The target was a sugar phosphate isomerase/epimerase from Pseudomonadota, or possibly one domain of it.

Target sequence: MKKSYPLSFQMFSARDTVPLKTQLAELAKLGYENVEPFGALYADPIEFRKELDANGLSALSGHFDLSMLEADTEKAIHIANTLGIEIVIAPWLDPSLRPTDANGWKALGARLAVLQKKFAKAGLTFAWHTHDFEFIRLPDGSFPVEHIFEGNSVGLELDVAWVIRAAADPLVWLEKYSDRLVAVHVKDIAPQGQNLEQDGWADLGVGVVDWKRIWPVVNRAEPRVAVLEHDRPGDWIRFAKNSAAAFRALVSE

Starting minibinder: MSLENPEFREFLRELMREIIKEHYENIRNQIKLMKGFRESILEKQYDPVKLQLQYQLKKKGFEDYANSPEDEKELFEMFMELVAEFLLENEEQ

This is the structural model for those sequences.
């Protein structure tokens, strides 16, 4: 049976643009069904939930700062329950905090495992969102991502385009971690030398990532959500529109 | 040491070849997964910001051999010529 994916938008792509109410209305007009919010949007979860409901939008996953999750896990649980978030995701480790060896990355994995157990008791999935740095080999030849997920049940939100930017093979990692893959980010990369003001990202379908090769592998792993993102689109509505059309085409094939 | 010195240039090229050989898997991944990436390498129409190998050059201290922005550009162009050469030599193996 073919898995169905709600059209999903990472709200970071609309950061610092227009008021939240306007963002959600525009997304609804474009046919989005789900959003993935982030930490800046959690100041008033009750009001945010009202705006989601008014626009027929779910928030199945959400990004939370790791420091906030560790400092006040109960607050994160309350936010998640209020918004209907099922997958709580830590997306980032500041460069100054990144270990240089396998043991340091295993220590991060242990911290994430503690969070995973706490969220599981609340009926929530906890996951780590990857960028490029987890897929750059350590001096001993191993990958940080391997140490992060060693011996625990932490879920994975794989950002496929960031794996490609790390010059790693996302097909290998999608297969290896299929049992913990709860979400993916679907992004595109501009041709070499283009979109420099957008940090080299592109709207889905406009860039050069071979999604026709990659999507079948994602689909076999059956993540619960596939979320569209552009880290720096400039015109976020253009991004949202183009990427919605491209995603619909991608999943229908 | 000066990039105009041919012996010094050859020394740098040999170090770059070692890095390229060590990281060829990474080059092949990007060729496999990004349309047109191979052609960009071969045609030297390439934005260096996105290559894993630039990161490795920086980690190996090649920036310390540059005395100007022109030197940095020249080192990068030298590196990309070697990537293209290595790619052509190894595609059929």
């Amino acid at each position: 049976m073919k898995k169905s994916y709600p059209l999903s938008f990472q709200m970071f792509s609309a950061r610092d643009t227009v008021p939240l109410k306007t963002q959600l209305a525009e997304l609804a007009k474009l046919g989005y069904e789900n959003v993935e919010p982030f930490g800046a949007l959690y100041a008033d979860p009750i009001e945010f939930r009202k705006e989601l409901d008014a626009n027929g939008l779910s928030a199945l996953s959400g990004h939370f700062d790791l420091s906030m999750l560790e400092a006040d896990t109960e607050k994160a649980i309350h936010i998640a329950n209020t918004l209907g978030i099922e997958i709580v995701i830590a997306p980032w480790l500041d460069p100054s905090l990144r270990p240089t060896d396998a043991n340091g990355w295993k220590a991060l994995g242990a911290r994430l495992a503690v969070l995973q157990k706490k969220f599981a008791k609340a009926g929530l999935t906890f996951a780590w969102h990857t960028h490029d740095f987890e897929f750059i080999r350590l001096p001993d030849g191993s990958f940080p991502v391997e140490h992060i997920f060693e011996g625990n049940s932490v879920g994975l939100e794989l950002d496929v385009a960031w794996v490609i930017r790390a010059a790693a093979d996302p097909l290998v990692w999608l297969e290896k971690y299929s049992d913990r893959l709860v979400a993916v980010h679907v992004k595109d990369i501009a041709p070499q030398g283009q979109n420099l003001e957008q940090d080299g990202w592109a709207d889905l379908g406009v860039g050069v990532v071979d999604w026709k090769r990659i999507w079948p592998v994602v689909n076999r792993a059956e993540p619960r959500v596939a979320v569209l993102e552009h880290d720096r689109p400039g015109d976020w509505i253009r991004f949202a529109k183009n990427s919605a059309a491209a995603f619909r085409a991608l999943v229908s094939e | 040491m000066s990039l105009e010195n041919p012996e010094f240039r050859e020394f740098l090229r040999e170090l770059m070849r070692e890095i390229i050989k060590e990281h060829y898997e990474n080059i092949r991944n990007q060729i496999k997964l990004m349309k047109g990436f191979r052609e960009s390498i071969l045609e030297k129409q390439y934005d260096p910001v996105k290559l894993q190998l630039q990161y490795q050059l920086k980690k190996k201290g090649f920036e310390d051999y540059a005395n100007s922005p022109e030197d940095e550009k020249e080192l990068f162009e030298m590196f990309m010529e070697l990537v293209a050469e290595f790619l052509l030599e190894n595609e059929e193996q």

All structures and effects on binding described here were predicted by computer, not measured in a laboratory.

With the binder mutation M34→L, predicted binding suffered badly. M34 sat in the loop after helix 1 and lay against the target's hydrophobic I164, I189 and V208. Leucine is also hydrophobic, but its shorter, branched side chain may have fitted less well in this arrangement. The variant had no reliable pose, and the starting design remained the incumbent.

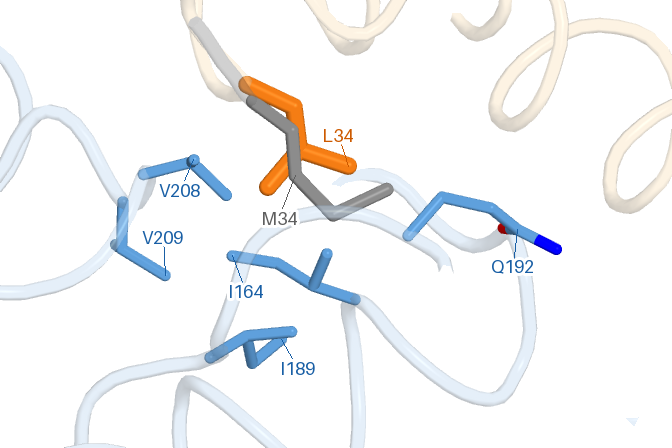
M34→L, with the old side chain in gray, the new one in orange, and target I164, I189, Q192, V208 and V209 in blue. Only one of the repeated predictions is pictured each time, with dashes for its possible hydrogen bonds; some don't hold up in repeat predictions, and the text doesn't count them.

The variant carrying Q52→M and E77→K had far lower predicted affinity than the incumbent. Q52 in helix 2 had rested on target A166 and A167, while E77 in helix 3 had made no lasting contact. The binder could not be placed with confidence, and either the lost amide or the charge reversal could have been responsible.

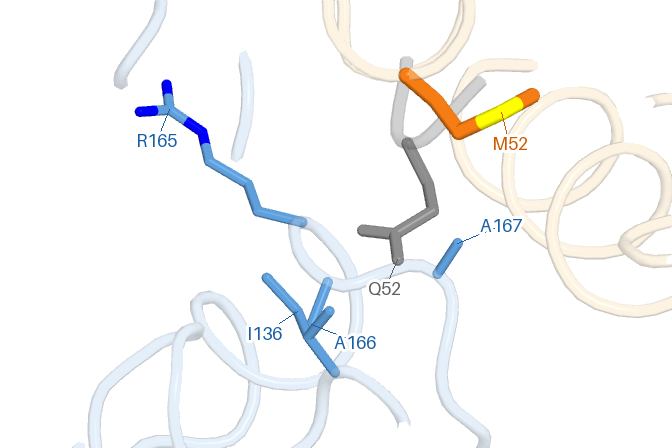
Q52→M overlaid on the incumbent's pose, near target I136, R165, A166 and A167.

In models of the complex, the K32→A and E43→K variant bound far less favorably than the incumbent. K32 in helix 1 had formed a salt bridge with target D169 and leaned on target R213, whereas E43 in helix 2 had no regular partner. Losing the bridge may explain why no dependable pose emerged, but the two mutations were not separated.

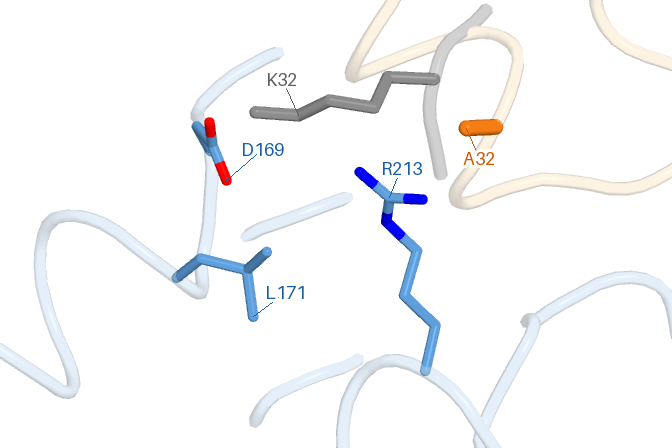
K32→A beside target D169, L171 and R213.

With E14→K, predicted binding suffered. E14 in helix 1 had no sustained contact with the target, and the variant's pose was uncertain, so the contacts did not explain the cost of reversing this charge.

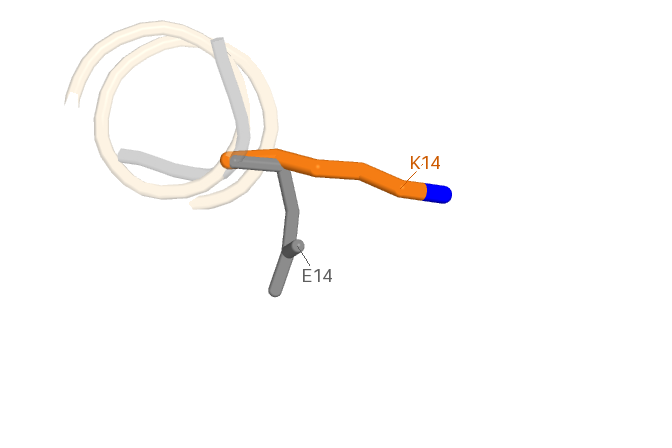
E14→K overlaid on the incumbent's pose, with no target residue near enough to draw.

The M34→Q and K50→R variant had lower predicted affinity than the incumbent. Glutamine put a polar amide where M34 had met target I164, I189 and V208, plausibly a poor match for that greasy patch. K50 in helix 2 had only grazed target Q192, and arginine kept its charge. No clear pose resulted, and neither mutation could be singled out.

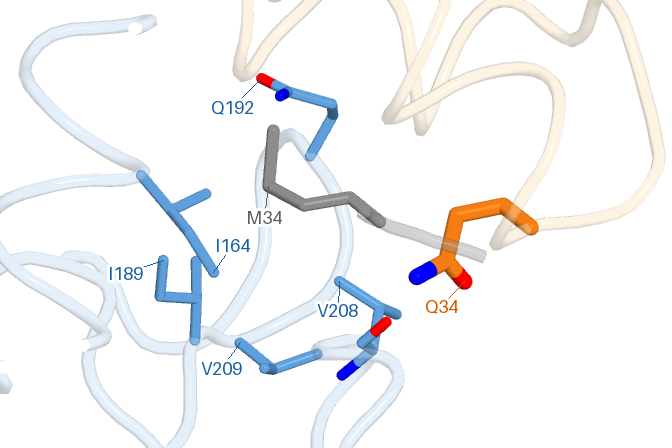
M34→Q overlaid on the incumbent's pose, near target I164, I189, Q192, V208 and V209.

Modelled with the target, the L51→G variant bound far less favorably than the incumbent. L51 had made no consistent target contact, yet without it the binder had no well-defined placement. Glycine adds backbone flexibility and may have loosened helix 2 beside Q52, which in this pose touched target A166 and A167.

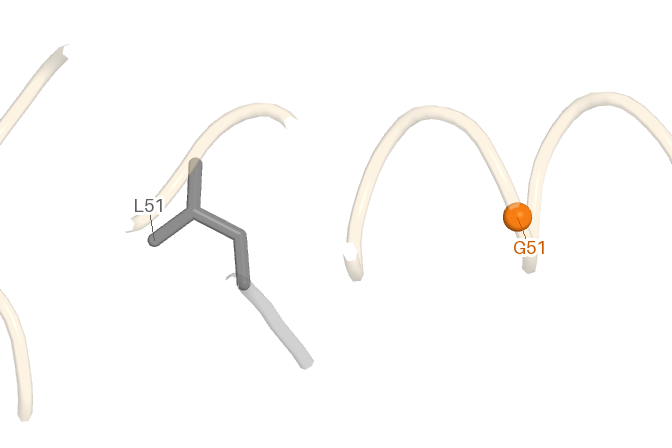
L51→G overlaid on the incumbent's pose, with no target residue in drawing range.

In the case of E25→T, predicted binding suffered heavily. E25 in helix 1 had formed a salt bridge with target R137, which the short, uncharged threonine could not reproduce. The pose became uncertain, suggesting that this charge pair helped to anchor the starting design.

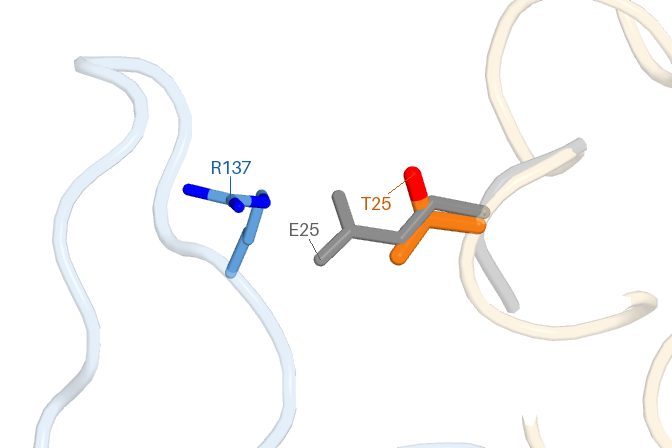
E25→T overlaid on the incumbent's pose, beside target R137.

The variant combining E10→K, R13→E and K32→A had far lower expected affinity than the incumbent. The two charge reversals lay in a stretch of helix 1 that did not steadily engage the target, while alanine again removed the bridge to target D169. Both variants with K32→A had now lacked a reliable pose, which cast suspicion on that mutation without isolating it.

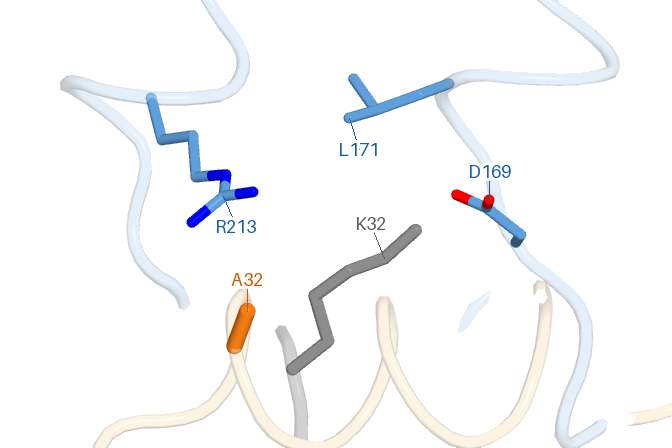
K32→A with target D169, L171 and R213 nearby.

In the computed complex, the F37→Y and Q52→M variant bound far less favorably than the incumbent. Loop residue F37 had only brushed target Q192, and Q52 had lain against target A166 and A167. No trustworthy pose was found. Q52→M had now appeared in two poor variants, though never alone.

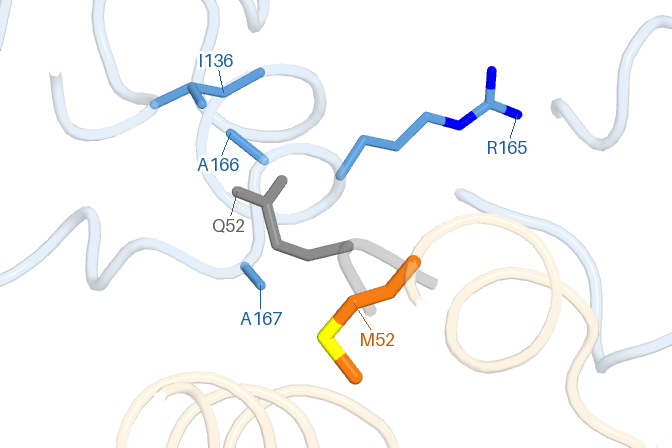
Q52→M superimposed on the incumbent's pose, with target I136, R165, A166 and A167.

With Q30→V, F37→Y and Y46→F together, predicted binding improved. Q30 in helix 1 had hydrogen-bonded to the backbone of target I164 and touched target A167. Valine gave up that bond and sat against target A167 and A168, a small nonpolar surface that plausibly suited it. Y37 still only brushed target Q192, and position 46 in helix 2 lost its faint contact with that residue.

The pose also shifted. Binder H23, L33 and Q45 gained contacts with target R137, R213 and A167, respectively. Binder E25 lost its salt bridge, N26 its packing on target A167, and N29 its hydrogen bond to that residue's backbone. No single mutation could be credited, and all three passed into the new incumbent.

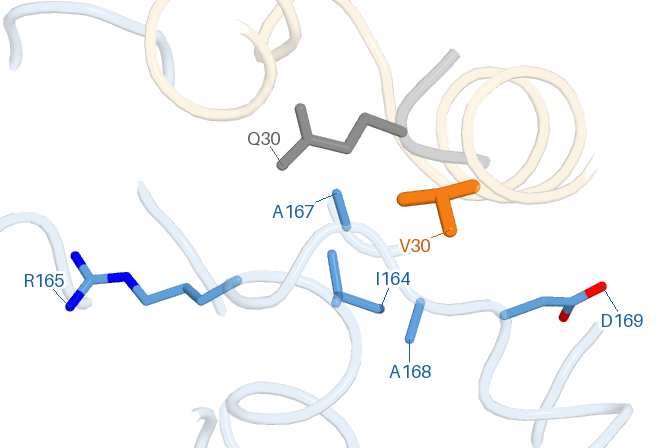
Q30→V among target I164, R165, A167, A168 and D169.

The K32→A and M34→L variant had higher predicted affinity than the incumbent. In the shifted pose K32 merely grazed target D210, so alanine no longer cost a salt bridge. L34 kept methionine's contacts with target I164, I189 and V208 and added V209. Binder N26 gained hydrogen bonds to the target backbone at A167 and D169, and binder Y37 gained one at A190. Binder K35 lost its backbone bond to target V208, and Q52 lost contact with target P139.

Both mutations were carried forward. Each had featured in poor variants of the starting design, so the altered interface probably accommodated them better, although their separate contributions were unknown.

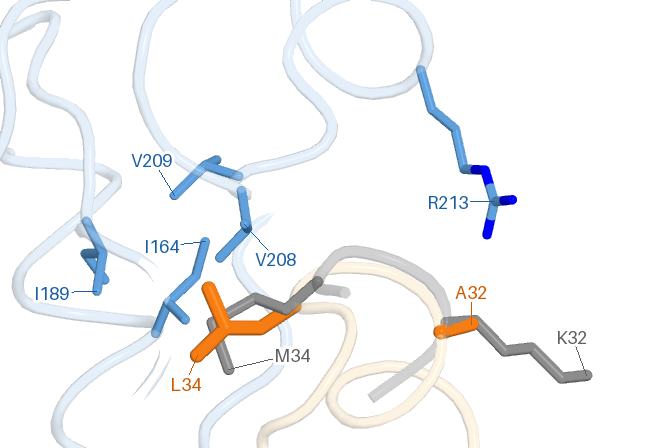
M34→L and K32→A beside target I164, I189, V208, V209 and R213.

In models of the complex, the H23→T and P48→A variant bound far less favorably than the incumbent. H23 in helix 1 had lain against target R137, which the smaller threonine hardly reached, and position 48 in helix 2 lost its slight touch on the same arginine. Binder E22 lost its backbone hydrogen bond with target R137, and L34 left target I189. New contacts from binder K35 and I41 apparently did not compensate, and either mutation could have contributed.

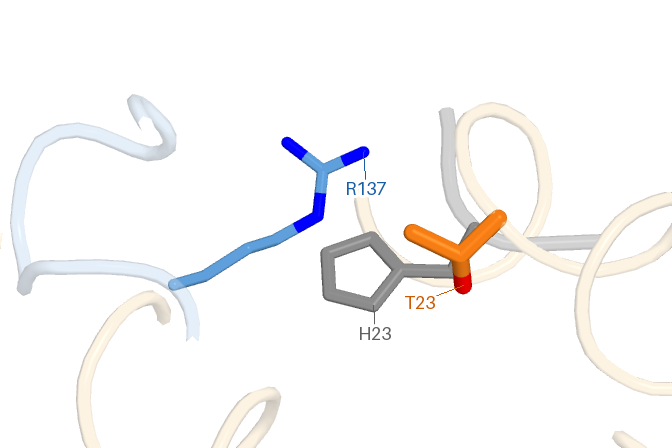
H23→T beside target R137.

When L51→G was made in this incumbent, predicted binding improved. Glycine, like leucine, only skimmed target P139, but its neighbor Q52 regained its packing on that proline. Less bulk or more flexibility may have let helix 2 settle there. The same mutation had been damaging when Q52 faced target A166 and A167, so its effect seemed to depend on the pose. This variant became the incumbent.

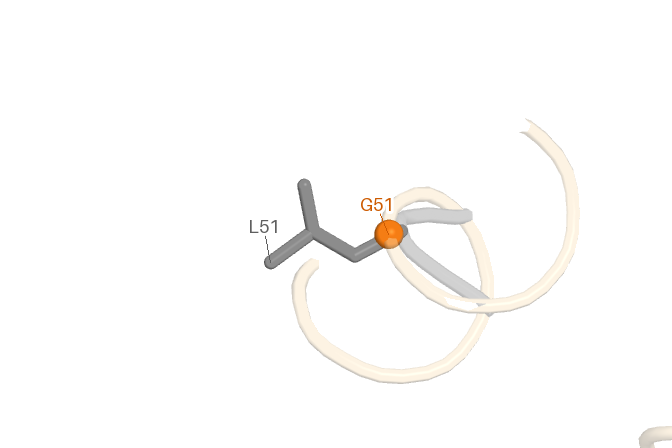
L51→G, with no target residue close enough to show.

The P69→E variant had lower predicted affinity than the incumbent. Neither residue at this helix 3 position held a target contact. Even so, binder L34 left target I189 and Y37 lost its hydrogen bonds to the backbone of target A190 and Q192, while binder I41 picked up target A167. The rigid proline may have helped to shape the binder from a distance.

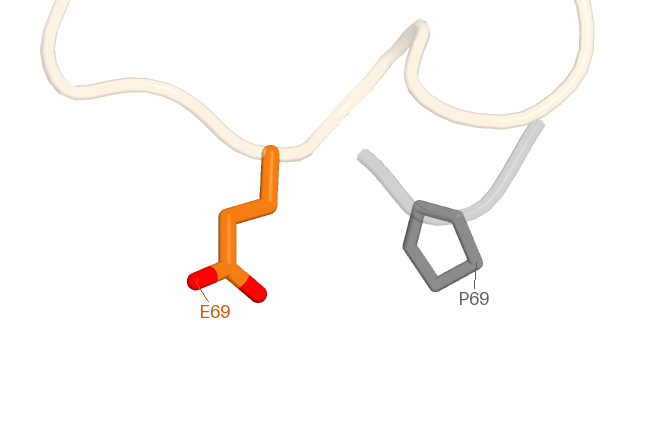
P69→E, with the old binder overlaid on the new pose and no target residue near enough to draw.

Modelled with the target, the A66→V variant bound far less favorably than the incumbent. This loop position had no stable target contact before or after. Binder K35, I41 and Q45 gained interactions, but E22 lost its backbone bond with target R137, L34 its contact with target I189, and Y37 its bond to target A190. The bulkier valine may have disturbed the binder's own packing.

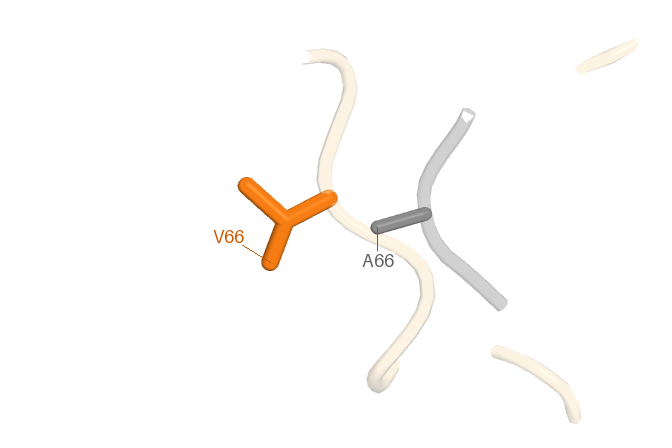
A66→V, with no target residue in drawing range.

With H23→L, predicted binding suffered severely. Leucine did not take over histidine's packing against target R137 and only grazed target A167. Binder E22 lost its backbone bond with the arginine, and N26 lost both hydrogen bonds to the target backbone, although binder I41, Q45 and Q52 gained contacts. Together with the threonine variant, this suggested that the arginine was better matched by histidine's flat, polar ring.

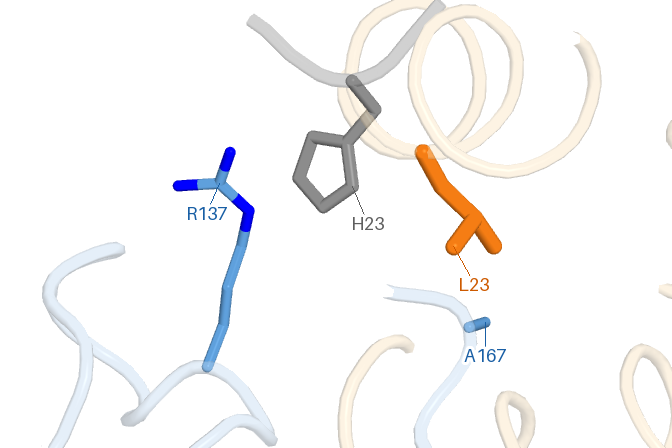
H23→L beside target R137 and A167.

The best design overall carried Q30→V, K32→A, M34→L, F37→Y, Y46→F and L51→G. It was predicted to bind far better than the starting design, with a confidently modelled interface.

Final sequence: MSLENPEFREFLRELMREIIKEHYENIRNVIALLKGYRESILEKQFDPVKGQLQYQLKKKGFEDYANSPEDEKELFEMFMELVAEFLLENEEQ

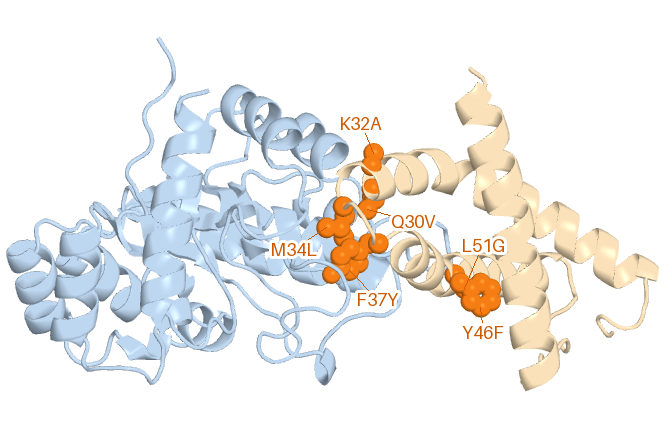
The final complex, with the target in pale blue, the binder in pale orange, and side chains that differ from the start as orange spheres.

Overall, the predictions favored hydrophobic side chains at the end of binder helix 1 and in the following loop. V30 covered target A167 to D169, L33 met target P170, L171, R213 and I214, and L34 lay on target I164, I189, V208 and V209. Beside them, binder Y37 combined aromatic packing with hydrogen bonds to the backbone of target A190 and Q192.

Around this patch, the models favored polar groups. Target R137 took a salt bridge from the binder's acidic E22 and packing from the ring of H23, while the amide residues N26, N29 and Q45 of the binder hydrogen-bonded to target A167 or D169. In helix 2, S40 bonded to target Q192, K44 lay on target A166 and A167, and Q52 and Y55 covered target P139 to G141, with glycine preferred to leucine at binder position 51.

In this pose, the predictions argued against replacing binder H23 with leucine, A66 with valine or P69 with glutamate, even though the last two lay outside the interface. Less firmly, they discouraged threonine at 23 and, in the starting design, a polar residue at 34. These preferences depended on context: M34→L and L51→G each sharply weakened predicted binding at the start, yet both belonged to the best design.